# Nanobody swaps against an HTH tetR-type domain-containing protein

Target, an HTH tetR-type domain-containing protein (possibly a single domain of it): MAAATRVIVTHGLGASTALIAQEAGISNGSLFTYFETKAELFNALYLELKTAMASAALEGLPVGAELREQVFHVWSNWMRWAASNSDKRRAVPKLAVSDDITPATRAAGHKTMGLVAELLERSRANGPMRTVPMGFVAAIMNALAEATMDFIAQDPANADKHSRVGFEAFWRVLN

Starting nanobody, numbered sequentially along the chain like the target: EVQLVESGGGLVQAGGSLRLSCVASGIDISGLVFAWYRQPPGNERDWVATIGPVGTEYADSVKGRFTVSRDNAKNTLYLQMNSLEPEDTATYYCWDPWNDIWGQGTLVTVSS

This is the structural model for those sequences.
Amino acid sequence: MAAATRVIVTHGLGASTALIAQEAGISNGSLFTYFETKAELFNALYLELKTAMASAALEGLPVGAELREQVFHVWSNWMRWAASNSDKRRAVPKLAVSDDITPATRAAGHKTMGLVAELLERSRANGPMRTVPMGFVAAIMNALAEATMDFIAQDPANADKHSRVGFEAFWRVLN
Amino acid sequence: EVQLVESGGGLVQAGGSLRLSCVASGIDISGLVFAWYRQPPGNERDWVATIGPVGTEYADSVKGRFTVSRDNAKNTLYLQMNSLEPEDTATYYCWDPWNDIWGQGTLVTVSS
Repeated sequence: MAAATRVIVTHGLGASTALIAQEAGISNGSLFTYFETKAELFNALYLELKTAMASAALEGLPVGAELREQVFHVWSNWMRWAASNSDKRRAVPKLAVSDDITPATRAAGHKTMGLVAELLERSRANGPMRTVPMGFVAAIMNALAEATMDFIAQDPANADKHSRVGFEAFWRVLN
Repeated sequence: EVQLVESGGGLVQAGGSLRLSCVASGIDISGLVFAWYRQPPGNERDWVATIGPVGTEYADSVKGRFTVSRDNAKNTLYLQMNSLEPEDTATYYCWDPWNDIWGQGTLVTVSS
């Protein structure tokens, strides 16, 4: 999986399975022992990355706290995970737009994000985006998150300050 | 194809109760986020309640009077509405916000 993540970031979704196998240090035939097609590999990778992201974001969630505090916790953990997992963070958006990711895999990835998805829906429910499809709300969130992650990468000494600025922008869009 | 079908609406006296149902097809509702919205006559759709994997949340105007639940075996969402007031008069919708699927709605009229 790590090799596939690196290849996607560097070469895009059109990269051959042979290149992925080469990066992993195995034969292309050995790669097909685990995955019958390139599309099957991408579906497995997508779900693995979404699950890892959700787990990291939710770690230590203050369940009894106010909604804003819970969402800030998720945002902060997401920023820290992204800083430590640059290849994984960059690979997710590329996979998300791929036609190879089946509806079943997207549904499974969405289900692993269940509590994050609930917090996001609750966050916008009384605001100006209350009837906007959640896919679009999430796309706006991801755009703000990506901009924040990129700026943190350029100025890591002020990561917490930048993370908070990004969160405030996000929160104000929903409220 | 995902479909949501609401039922259980009708005319009720102020102070009364109704239970709305939303039957889902084409999707397993277990562990997913769904919401109830309402549209009063001549107004925009307003949020009523959200049910997620671990909890529920309610608009302030209905908190304590409305309860959202789900029955995974029947693939059905419920909205129990108690102590109804004339301002609760609206068409009630269930929504799958992630697939952007609305039901067709069920009308609730609360007479004073």

Every structure and outcome here was computed, and nothing was measured.

## Step 1: E57S

E57S was predicted to help binding. Glu57, in the binder's CDR2, had formed a salt bridge with target Arg122. Serine gave that up but stayed against the arginine, while binder Trp98 picked up target Gly135. The charge pair was apparently dispensable, and this became the current lead.

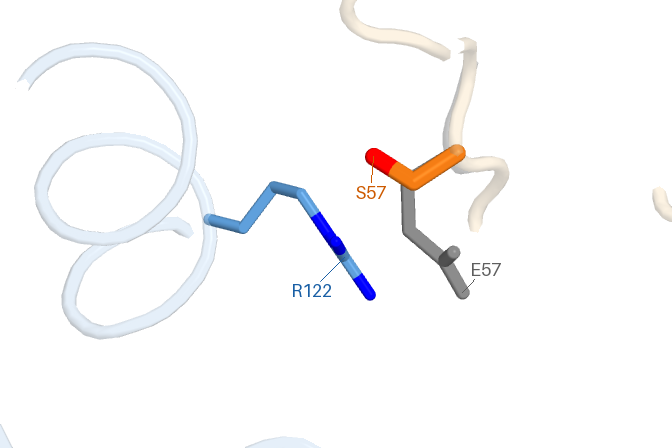
E57S beside target Arg122, with the old side chain gray, the new one orange and target residues blue. In every panel, a dashed line is a polar contact in that particular model; the description keeps to bonds found in a majority of the models.

## Step 2: G52Y

G52Y appeared highly detrimental to predicted binding. Gly52 in CDR2 had only grazed target Glu118, and with tyrosine the complex could not be placed reliably. There may have been no room for a ring.

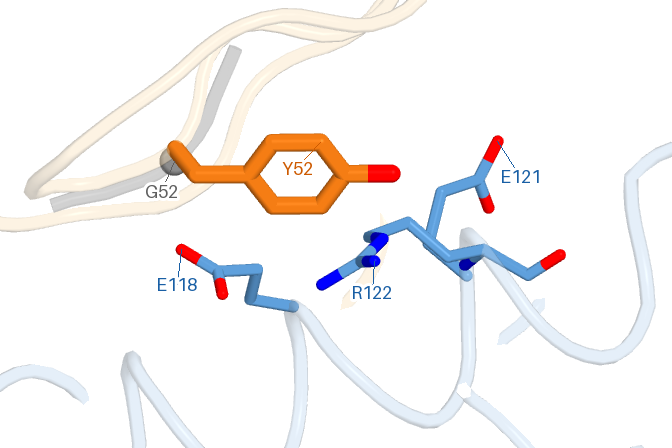
G52Y with target Glu118, Glu121 and Arg122.

## Step 3: S57A + P97A

The binder bearing S57A + P97A outperformed the current lead in prediction and replaced it. Ala57 still touched target Arg122, and Ala97 in CDR3 kept proline's packing and backbone hydrogen bond with target Met134. Binder Thr50 lost target Glu121, and Trp98 lost Gly135. These contacts did not explain the gain, and neither swap could be credited alone.

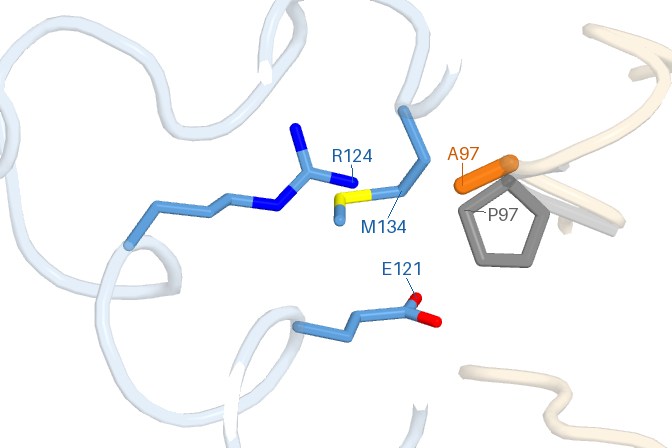
P97A with target Glu121, Arg124 and Met134.

## Step 4: G52Y

On the new lead, G52Y was again a probable severe impairment. Glycine's glancing contact with target Glu118 gave way to an uncertain complex, so the alanines had not made tyrosine tolerable.

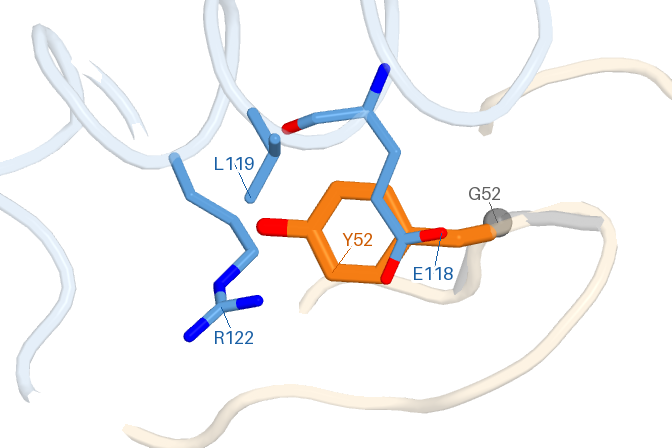
G52Y laid onto the earlier design's pose, with target Glu118, Leu119 and Arg122.

## Step 5: G31D

Following G31D, the modelled complex was about equally stable. Gly31 in CDR1 had no consistent partner. Aspartate reached target Lys111 but formed no salt bridge despite the opposite charges, and the swap was not kept.

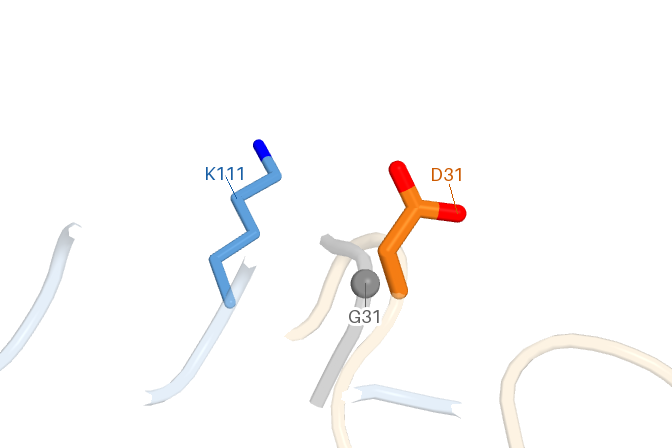
G31D with target Lys111.

## Step 6: G55S

The computed verdict on G55S was steady binding. Where Gly55 in CDR2 had brushed target Glu118, serine hydrogen-bonded to it. That bond alone seemed to add little, and the lead stood.

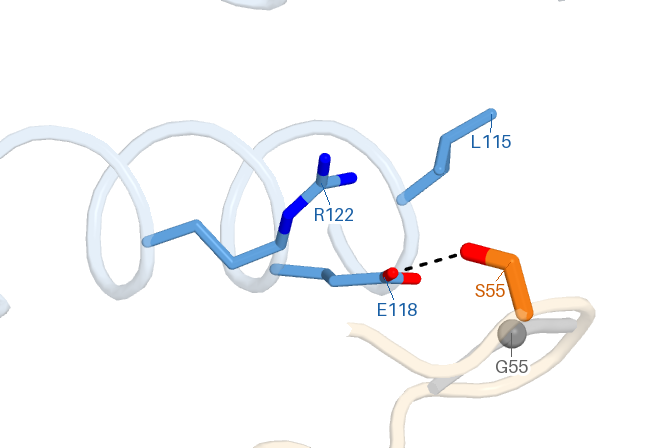
G55S with target Leu115, Glu118 and Arg122.

## Step 7: T50V

T50V was predicted to hurt binding badly. Thr50 in CDR2 had rested against target Arg122. Valine touched Glu121 as well, and binder Tyr37 gained a hydrogen bond to that glutamate. However, the binder lost Val33's contact with Glu121, Trp47's with Asn126, and Asp46's salt bridge to Arg130. The two side chains are similar in shape, so the hydroxyl probably mattered in these charged surroundings.

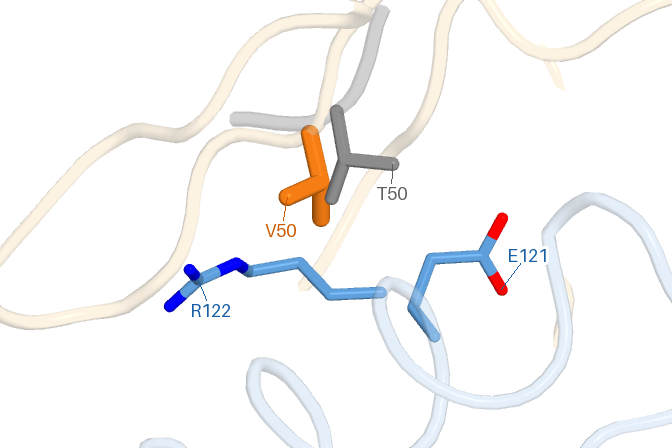
T50V with target Glu121 and Arg122.

## Step 8: G52N

G52N appeared very damaging to predicted binding. Glycine had just reached target Glu118, whereas asparagine left no dependable binding mode. Even a modest polar side chain seemed too much here.

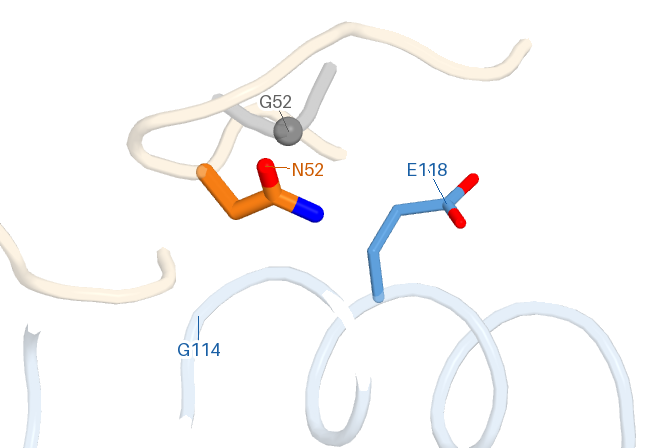
G52N with target Gly114 and Glu118.

## Step 9: D100S

The binder bearing D100S fell far below the current lead in prediction. Asp100 in CDR3 had lain against target Pro133, and with serine no convincing complex emerged. That contact hardly explained so large a loss; the aspartate may have helped shape the loop.

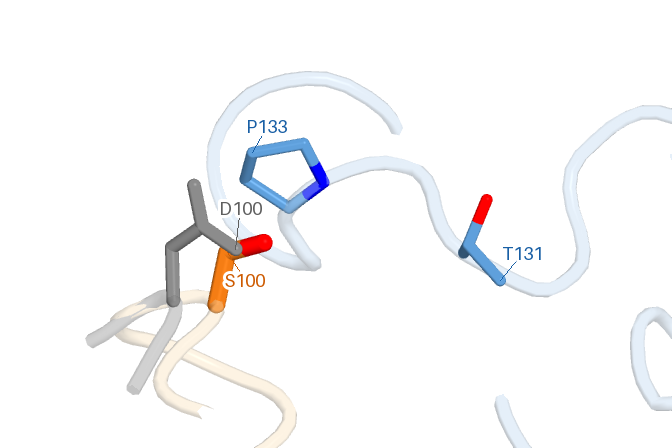
D100S with target Thr131 and Pro133.

## Step 10: G55N

G55N was a probable improvement in the model and became the current lead. Unlike the barely engaged glycine, asparagine packed against target Glu118 and hydrogen-bonded to it through both side chain and backbone. Elsewhere, binder Asp28 gained a salt bridge to target Lys111, Leu32 met His110, and Trp98 hydrogen-bonded to Glu121. The amide reaches farther than serine's hydroxyl and may have seated the loops better.

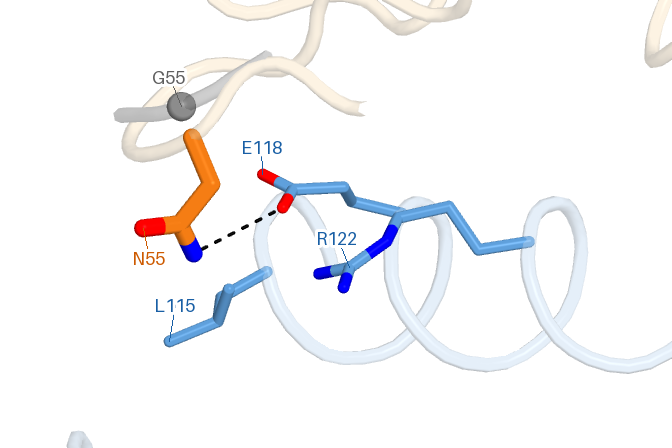
G55N with target Leu115, Glu118 and Arg122.

## Step 11: G52T + D100Q

Following G52T + D100Q, the complex was predicted to be much less stable. Binder Gly52 had skimmed target Glu118 and Asp100 had touched Pro133, but the variant could not be positioned with confidence. Both sites had already suffered from single swaps, so either could have been responsible.

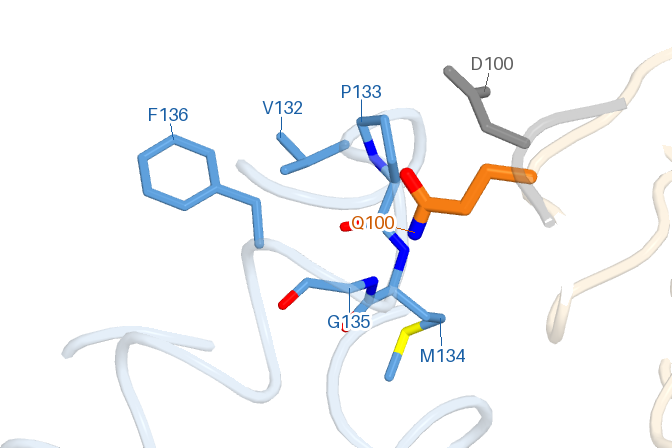
D100Q laid onto the earlier design's pose, with target Val132, Pro133, Met134, Gly135 and Phe136.

## Step 12: W95D + A97V

The computed verdict on W95D + A97V was much worse binding. Trp95 in CDR3 had covered target Arg124, Thr131, Val132 and Pro133, while aspartate held none of them. Val97 touched Glu121 and Met134 but lacked the backbone bond to Met134. Binder Tyr37 and Thr50 gained hydrogen bonds to Glu121, yet Tyr37 stopped packing against Arg130 and Thr131, and Leu32 left His110. Losing the broad indole was a plausible cause, though the swaps were not separated.

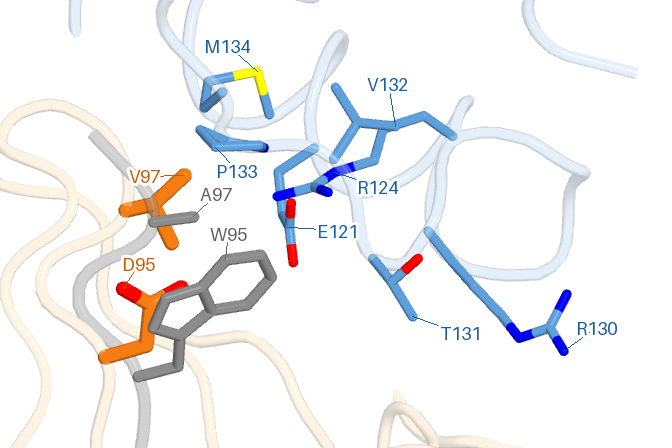
W95D + A97V with target Glu121, Arg124 and the Arg130 to Met134 stretch.

## Step 13: P53Y + N55K

P53Y + N55K was predicted to weaken binding sharply. Pro53 in CDR2 had touched target Gly114 and Glu118; tyrosine kept only Gly114. Lys55 stayed against Glu118 but traded asparagine's hydrogen bonds there for one to the backbone of target Val63, and brought positive charge close to Arg122. The binder's Leu32 contact with His110 and Trp98 bond to Glu121 also went. Repulsion and a looser hold on Glu118 may both have contributed.

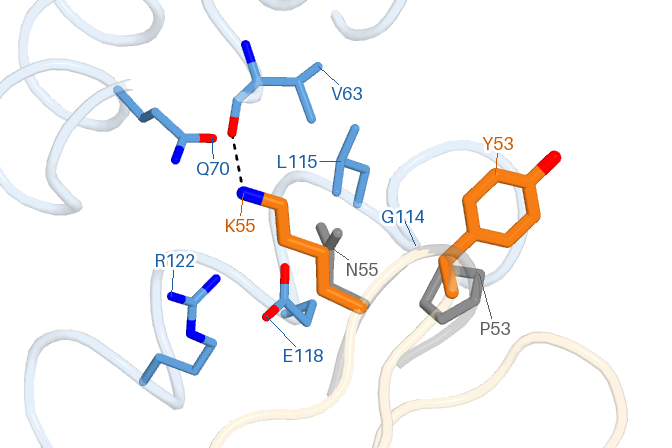
P53Y + N55K with target Val63, Gly114, Glu118 and Arg122.

## Step 14: V33M

V33M appeared detrimental to predicted binding. Methionine kept the CDR1 valine's contacts with target Ala117, Glu118 and Glu121 and added Met134, while binder Thr50 regained Glu121 and Trp98 regained Gly135. But Asp28 and Ser30 lost their bonds to target Lys111, and Leu32 lost His110. The longer chain may have displaced CDR1.

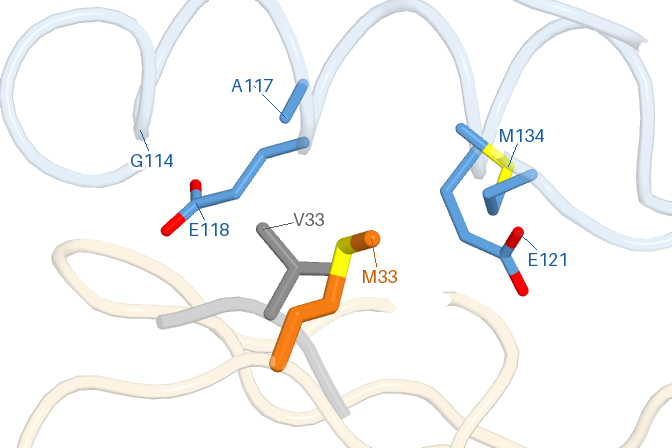
V33M with target Ala117, Glu118, Glu121 and Met134.

## Step 15: V33I

The binder bearing V33I was predicted to perform much like the current lead, which was retained. Isoleucine kept target Ala117 and Glu118 but not Glu121. It shed the same CDR1 links to Lys111 and His110 as methionine, so those losses alone could not explain the previous step. A valine-like branched shape perhaps fitted better.

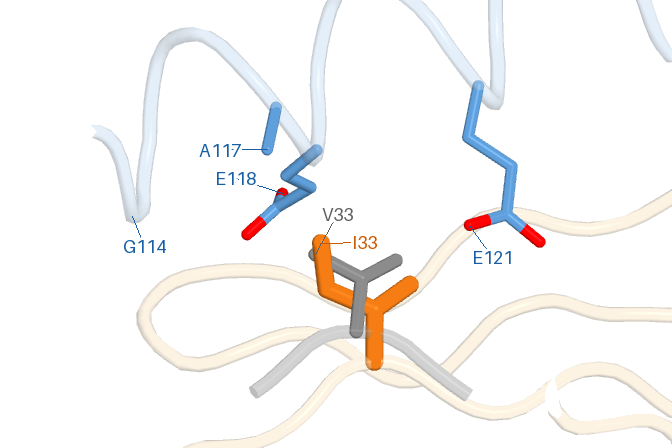
V33I with target Gly114, Ala117, Glu118 and Glu121.

## Step 16: G52L

G52L was a probable major impairment in the model. Replacing the glycine that skirted target Glu118 again left no trustworthy complex. Aromatic, polar and aliphatic side chains had all fared alike, suggesting tight space or a backbone conformation that needs glycine.

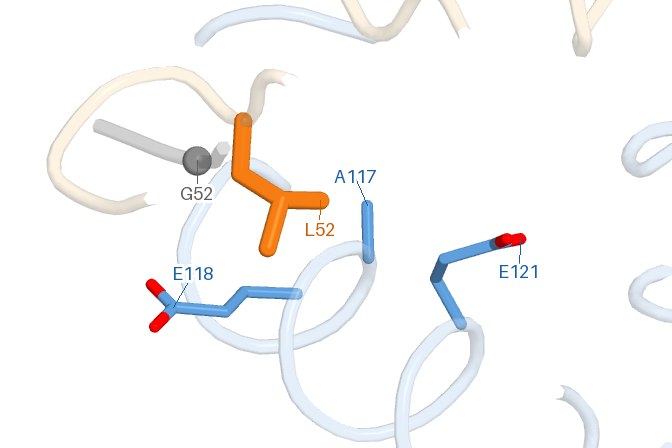
G52L with target Ala117, Glu118 and Glu121.

## Step 17: G31T + V33N

Following G31T + V33N, the modelled complex was far less stable. Binder Gly31 had lightly touched target Lys111 and Gly114, and Val33 had sat against Ala117, Glu118 and Glu121; the variant had no settled placement. Since position 31 had tolerated aspartate, the polar swap at 33 was the likelier cause, though it was never isolated.

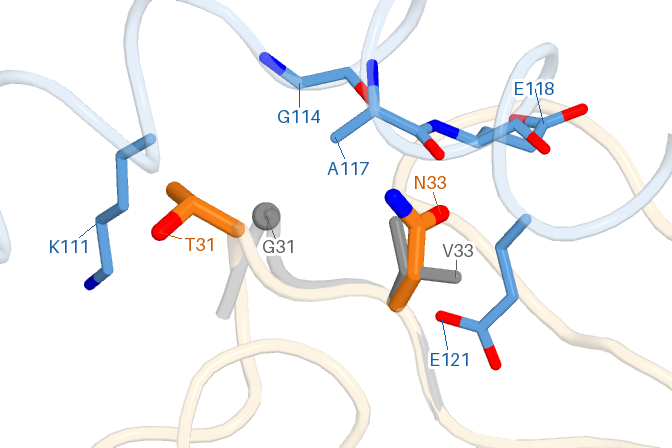
G31T + V33N laid onto the earlier design's pose, with target Lys111, Gly114, Ala117, Glu118 and Glu121.

## What this target wants

The best design came from step 10 and carried G55N + E57A + P97A. Its predicted binding was far better than the starting nanobody's, with moderate confidence in the interface.

Final sequence: EVQLVESGGGLVQAGGSLRLSCVASGIDISGLVFAWYRQPPGNERDWVATIGPVNTAYADSVKGRFTVSRDNAKNTLYLQMNSLEPEDTATYYCWDAWNDIWGQGTLVTVSS

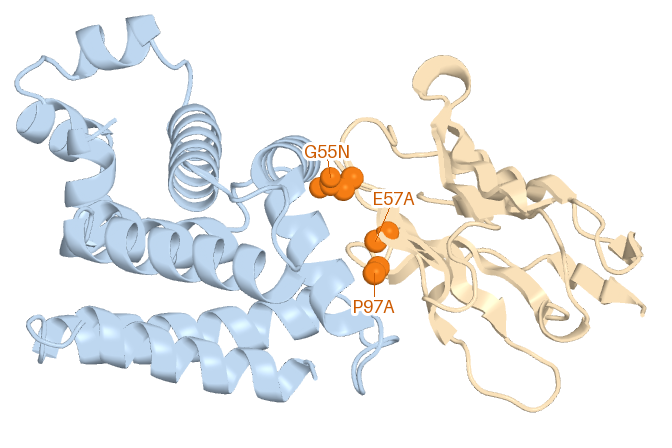
The whole final complex, with the target pale blue, the binder pale orange and side chains that differ from the start as orange spheres.

Along the target helix from His110 to Ala125, the predictions favor compact binder side chains: valine or isoleucine at 33, threonine at 50, and glycine at 52. They favor asparagine at 55 to hydrogen-bond with target Glu118, next to Pro53 and Val54, and a small neutral residue at 57 against Arg122.

They also favor keeping the binder's tryptophans, Trp95 over target Arg124 and the Thr131 to Pro133 loop, and Trp98 among His110, Ala117, Leu120, Met134 and Ala138. Alanine at 97 preserves the backbone bond to Met134, and aspartate is preferred at 100. Binder Glu44 and Asp46 pair with target Arg130, supported by Tyr37 and Arg45, while Asp28 and Ser30 hold Lys111, although none of these was varied.

The predictions argue against adding a side chain at 52, removing the hydroxyl at 50, putting methionine at 33 or replacing Asp100. More tentatively, since these came in pairs, they disfavor losing Trp95, placing lysine near target Arg122 and making position 33 polar. An extra contact was not in itself enough to improve predicted binding.